# Side-chain swaps in a nanobody against Cas2

The starting design was a 118-residue nanobody (VHH) modelled against the CRISPR-associated endoribonuclease Cas2 from Actinomycetota.

Target: MARRRYLLAYDIRDERRLRAVANCVEGYGHRMQYSVFICDLSPAELVFLRTDIDQLICHSEDSIMLIDLGSSDNPSGIVFLGRHQRLPDRGATII

Starting nanobody: EVQLVESGGGLVQPGGSLRLSCTASGMISDITIMGWYRQAPGNQRELAATISKYGSTLYADSVKGRFTISRDKNTVYLQMNSLKPEDTAVYYCHLWGLTSGGRYEDYWGQGTQVTVSS

Numbering runs sequentially along each chain, not by an antibody scheme. All structures and outcomes here were computed, not measured.

The nanobody's CDR2 lay against the target helix bearing F48, T51 and D52. CDR1 sat by target G27 and Y28, while CDR3 reached target E26, G27 and the N-terminus. Each variant was built on, and compared with, the best design so far, called the template.

## S56Y

Binder S56, in CDR2, touched target F48 and T51 and hydrogen-bonded to D52. S56Y was expected to weaken the complex greatly. No reliable pose emerged, perhaps because the ring was too bulky so close to the helix.

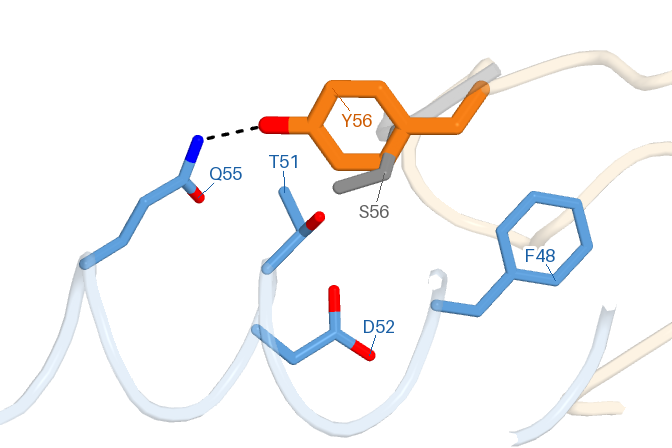
S56Y near target F48, T51, D52 and Q55, with the old side chain gray, the new one orange and target residues blue. Only one of the repeated predictions is pictured each time, with dashes for its possible hydrogen bonds; the text follows the consensus of the predictions, so the two can differ.

## Y54I

Binder Y54, also in CDR2, rested against target C24 and D52. With isoleucine there, the complex was predicted to form less readily. The model could not place the binder with confidence; a shorter, branched side chain may have failed to cover the same surface.

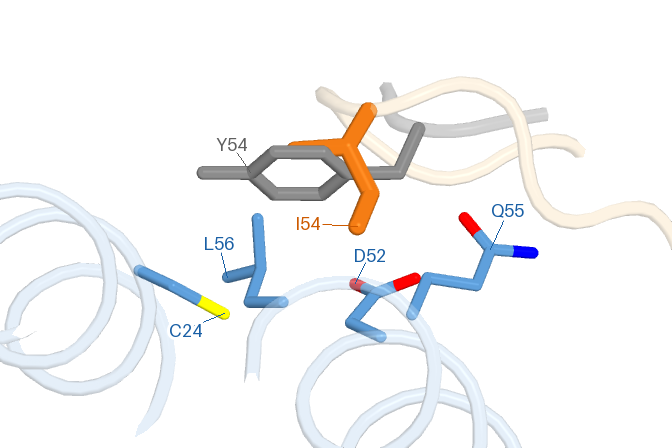
Y54I with target C24, D52, Q55 and L56.

## D106L

Binder D106, in CDR3, formed a salt bridge with target R3 but lay near the like-charged E45. Given D106L, the model expected sharply diminished binding. The pose became uncertain, suggesting that the salt bridge outweighed any repulsion.

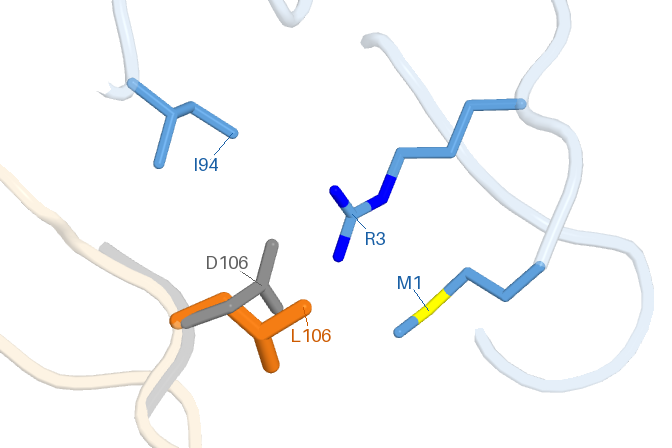
D106L laid onto the earlier pose, with target M1, R3 and I94.

## S56N

Binder S56 still lay against target F48 and T51, bonded to D52. The S56N variant looked like a better binder in the model and became the template. Asparagine kept those contacts and added a hydrogen bond to target Q55, probably through its longer reach. Binder Y54 also gained a backbone hydrogen bond to Q55 and contact with target L56.

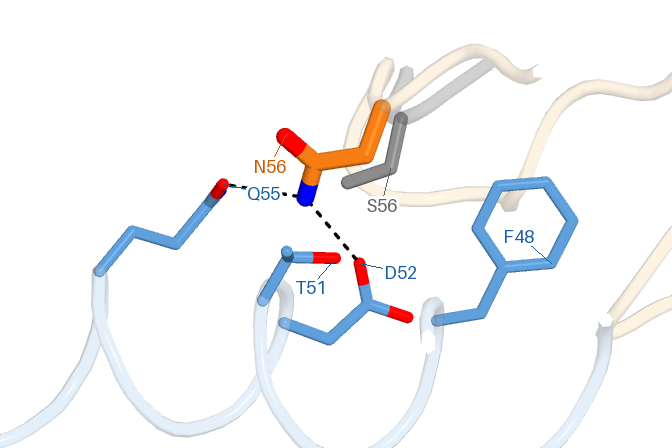
S56N with target F48, T51, D52 and Q55.

## S52Y/N56S/R103S/Y104R

Binder S52 and N56 both hydrogen-bonded to target D52. In CDR3, R103 had no steady partner, and Y104 lay on target E26 and G27. Modelled together, these swaps appeared to impair binding severely. No dependable pose remained, and no single swap could be blamed.

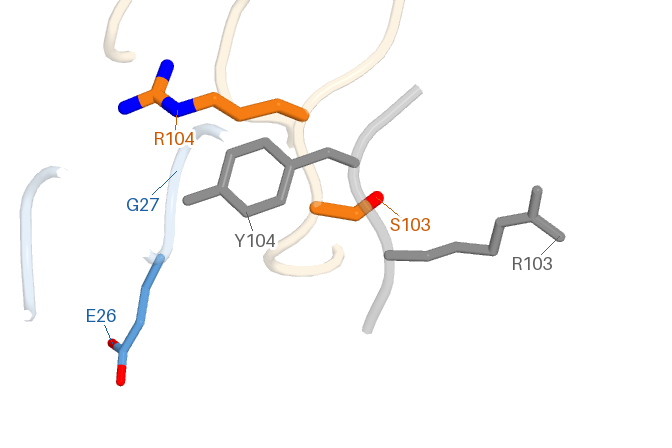
Y104R and R103S with target E26 and G27.

## S52Y/Y54F/N56V/H94Q

Binder S52, Y54 and N56 surrounded target D52, while H94 in CDR3 touched target M1. My read of the prediction was a probable large loss in affinity. The binder found no convincing placement. Removing three polar groups from their places around an aspartate may have been costly, though the swaps were not separated.

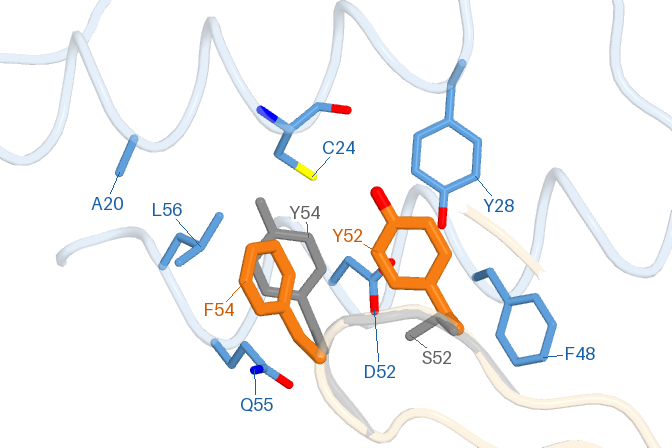
Y54F and S52Y laid onto the earlier pose, with target C24, F48, D52 and Q55.

## T32V

Binder T32, in CDR1, touched target G27 and Y28 and hydrogen-bonded to the G27 backbone. T32V was expected to strengthen the complex and was carried forward. Valine kept the packing without the hydrogen bond, while binder I33 lost touch with target E45. A nonpolar group of similar shape may simply have suited this surface better.

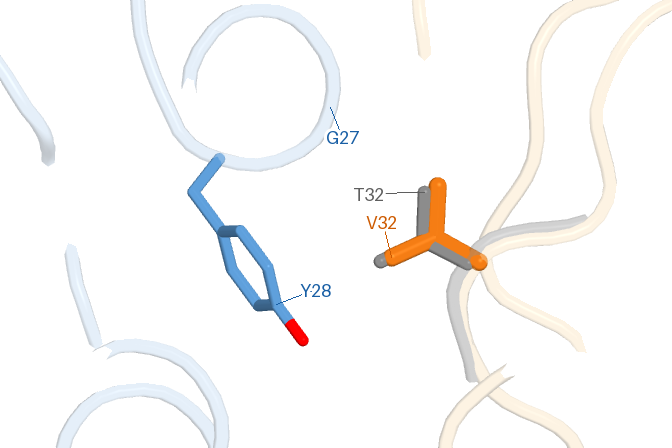
T32V with target G27 and Y28.

## D30R/I33L/L98F/Y104R

Binder D30 (CDR1) and L98 (CDR3) had no steady partners, I33 touched target F48, and Y104 lay on target E26 and G27. With these swaps, the complex was predicted to form more readily, and the variant became the template.

Binder R104 hydrogen-bonded to the backbone of target E26, G27 and G29 and lay against Y28 and G29. Arginine offers several donors, which plausibly suited the carbonyls exposed at this helix end. Binder R30 bonded to the target N23 backbone, L33 added contact with target E45, and F98 met target G27. Binder W96 traded its bond to G27 for packing on target Y28 and E45, and binder N56 left target F48. The gain belonged to the set as a whole.

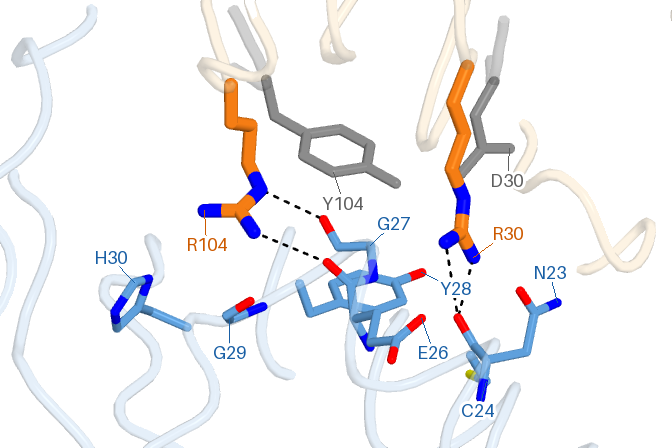
Y104R and D30R with target N23, E26, G27, Y28 and G29.

## N56T

Binder N56 touched target T51 and hydrogen-bonded to D52 and Q55. Given N56T, the model expected diminished binding. Threonine kept these contacts and added target F48, while binder L33 lost target E45. The contacts did not clearly explain the decline.

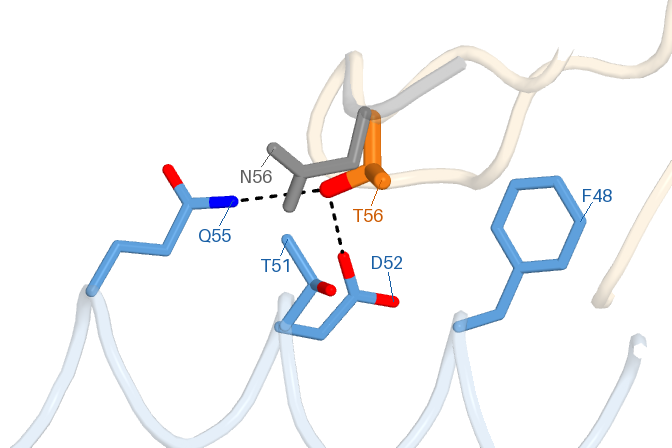
N56T with target F48, T51, D52 and Q55.

## N56L

Leucine replaced the amide of binder N56, which bonded to target D52 and Q55. This variant looked like a far worse binder in the model. Leucine touched target F48 and T51 but could form neither hydrogen bond. Binder S52 also lost its bond to D52, and Y54 left target C24 and L56, suggesting that the whole loop depended on this polar anchor.

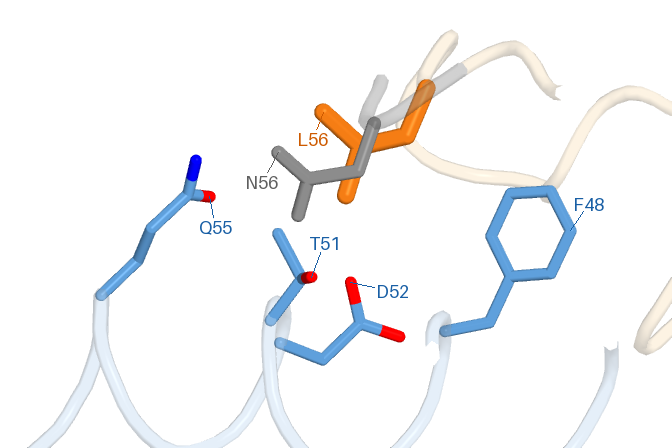
N56L with target F48, T51, D52 and Q55.

## L33I/W96H/F98L/R104H

Binder L33 touched target E45 and F48, W96 covered target Y28 and E45, F98 met target G27, and R104 held the helix-end backbone. The modelled combination appeared to impair binding heavily.

Binder I33, L98 and H104 kept their predecessors' contacts. H104 added a hydrogen bond to target H30, and binder R30 paired with target E26. Binder H96 bonded to target R3 but gave up the tryptophan's packing. That loss, or the loss of charge at 104, may have outweighed the new bonds.

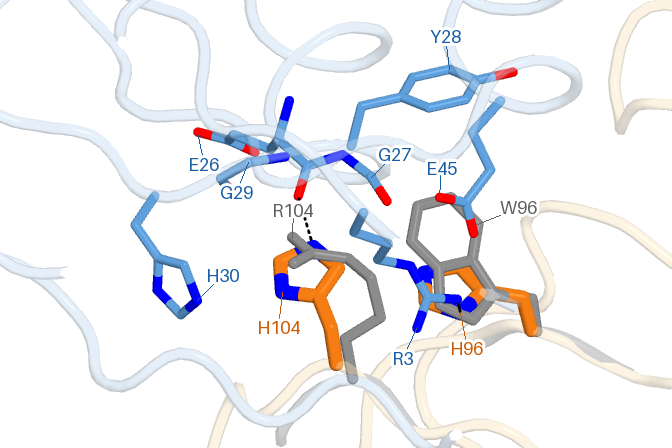
R104H and W96H with target R3, E26, G27, Y28, G29, H30 and E45.

## I51V

Binder I51, in CDR2, only grazed target F48. My read of the prediction was probably no real difference in affinity, so the template stayed. Valine was just as peripheral, which likely made the missing carbon unimportant.

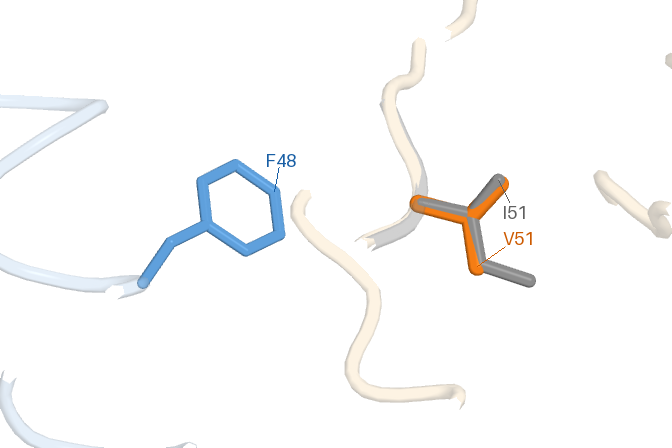
I51V with target F48.

## S52I/Y54W/L58M/R104Y

Binder S52 bonded to target D52, Y54 lay on target C24, D52 and L56, and L58 covered target A44 and F48. Binder R104 held the helix end. These swaps were expected to weaken the complex greatly. The pose was unreliable, and with both CDR2 and CDR3 altered, the cause could not be assigned.

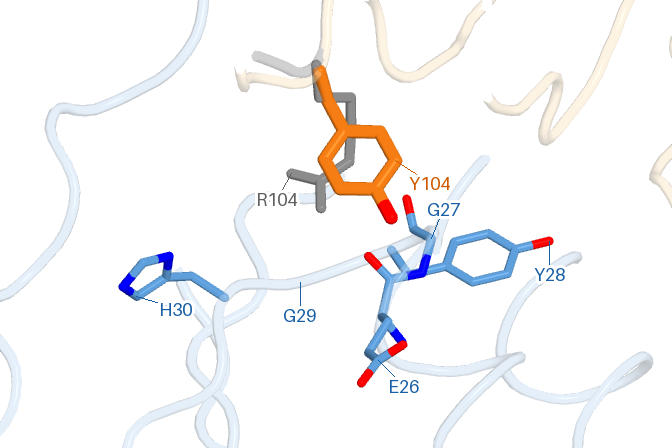
R104Y laid onto the earlier pose, with target E26, G27, Y28, G29 and H30.

## D106Q

Binder D106 was still paired with target R3. With glutamine there, the complex was predicted to form far less readily. Q106 merely brushed target T93, and binder R104 lost its hold on target G27 and Y28, despite new contacts from binder R30 and F98 to target E26. As with leucine, losing the negative charge was the likely problem.

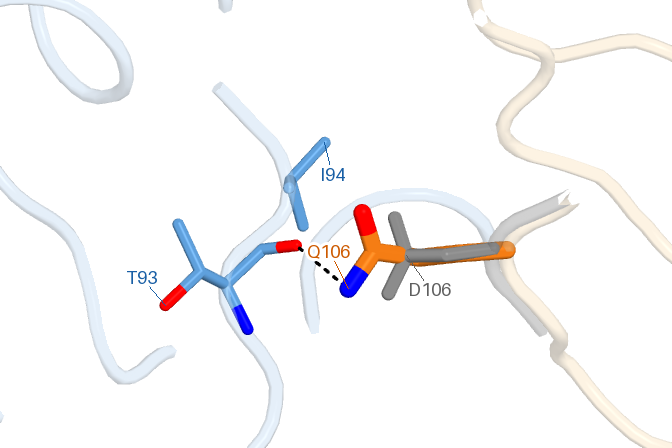
D106Q with target T93 and I94, the old binder laid onto the new pose.

## R104Y

Binder R104 bonded to the backbone of target E26, G27 and G29. Given R104Y alone, the model expected greatly diminished binding. No trustworthy pose was found, plausibly because one hydroxyl could not replace arginine's donors. Earlier templates had tolerated tyrosine, so the need for arginine seemed to depend on the accompanying swaps.

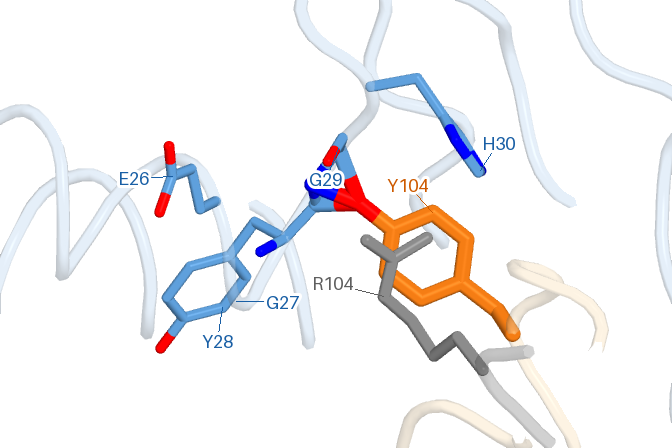
R104Y with target E26, G27, Y28, G29 and H30.

## W96G

Binder W96 lay across target Y28 and E45. The W96G variant looked like a much worse binder in the model. Glycine scarcely reached E45, and binder R30, V32 and R104 each lost a contact. The large ring had probably both filled space and supported its neighbours.

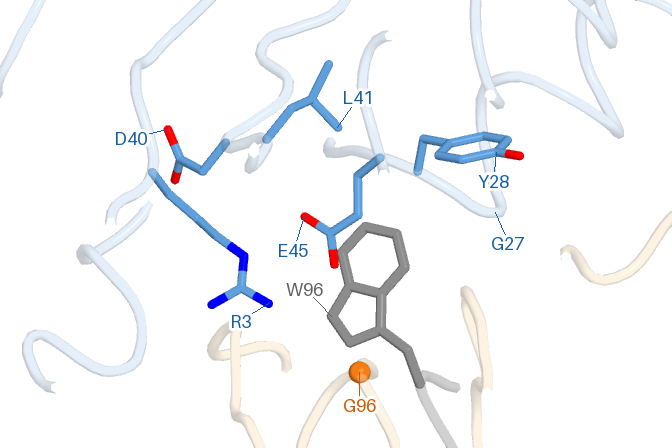
W96G with target R3, G27, Y28, L41 and E45.

## V32A

Binder V32 rested on target G27 and Y28. When modelled, V32A appeared to impair binding severely. Alanine touched both residues, but contacts shifted elsewhere: some appeared, while binder R30, L33 and L58 lost target N23, E45 and A44, respectively. Valine's bulk may have set how the loops were seated.

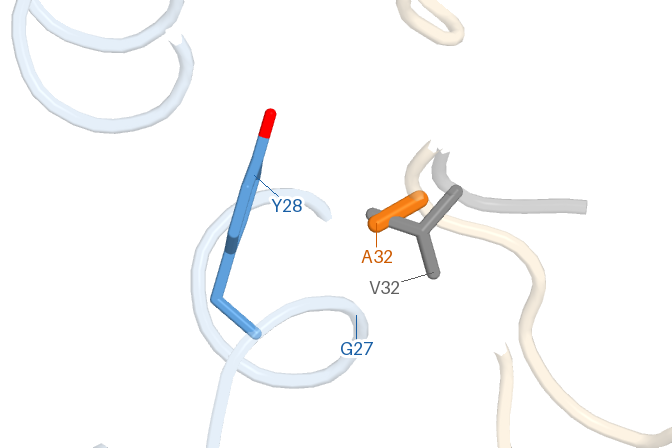
V32A with target G27 and Y28.

## The final design

The best design carried D30R/T32V/I33L/S56N/L98F/Y104R. It had a confidently modelled interface and was predicted to bind far better than the start.

Final nanobody: EVQLVESGGGLVQPGGSLRLSCTASGMISRIVLMGWYRQAPGNQRELAATISKYGNTLYADSVKGRFTISRDKNTVYLQMNSLKPEDTAVYYCHLWGFTSGGRREDYWGQGTQVTVSS

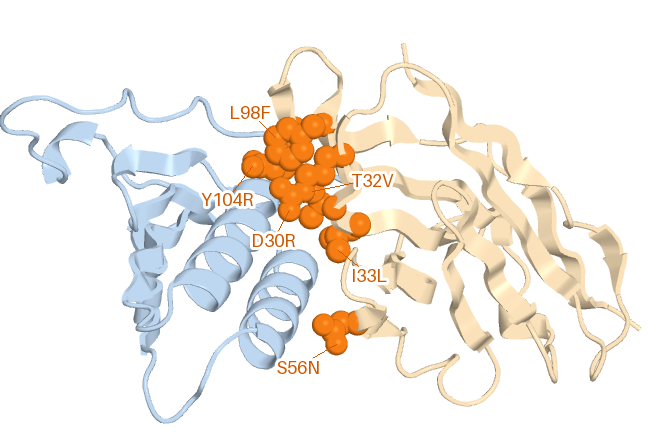
The final complex, with the target pale blue, the binder pale orange and side chains changed from the start as orange spheres.

## What this target wants

Along the target helix, the predictions favored compact polar side chains facing D52 and Q55: asparagine at binder 56, alongside serine at 52. Tyrosine was preferred to isoleucine at binder 54. Binder L33, T50 and L58 covered target F48, though none was tested alone.

Around target G27 and Y28, they favored valine at binder 32, a large aromatic at 96 and, in the final setting, arginine at 104 to bond with the backbone. Binder R30 and F98 added contacts of unproven individual value. Opposite target R3, binder 106 did best with a negative charge.

The predictions argued against bulky or nonpolar residues at binder 56, shrinking 32 or 96, and neutralizing 106. Extra contacts alone did not ensure better predicted binding.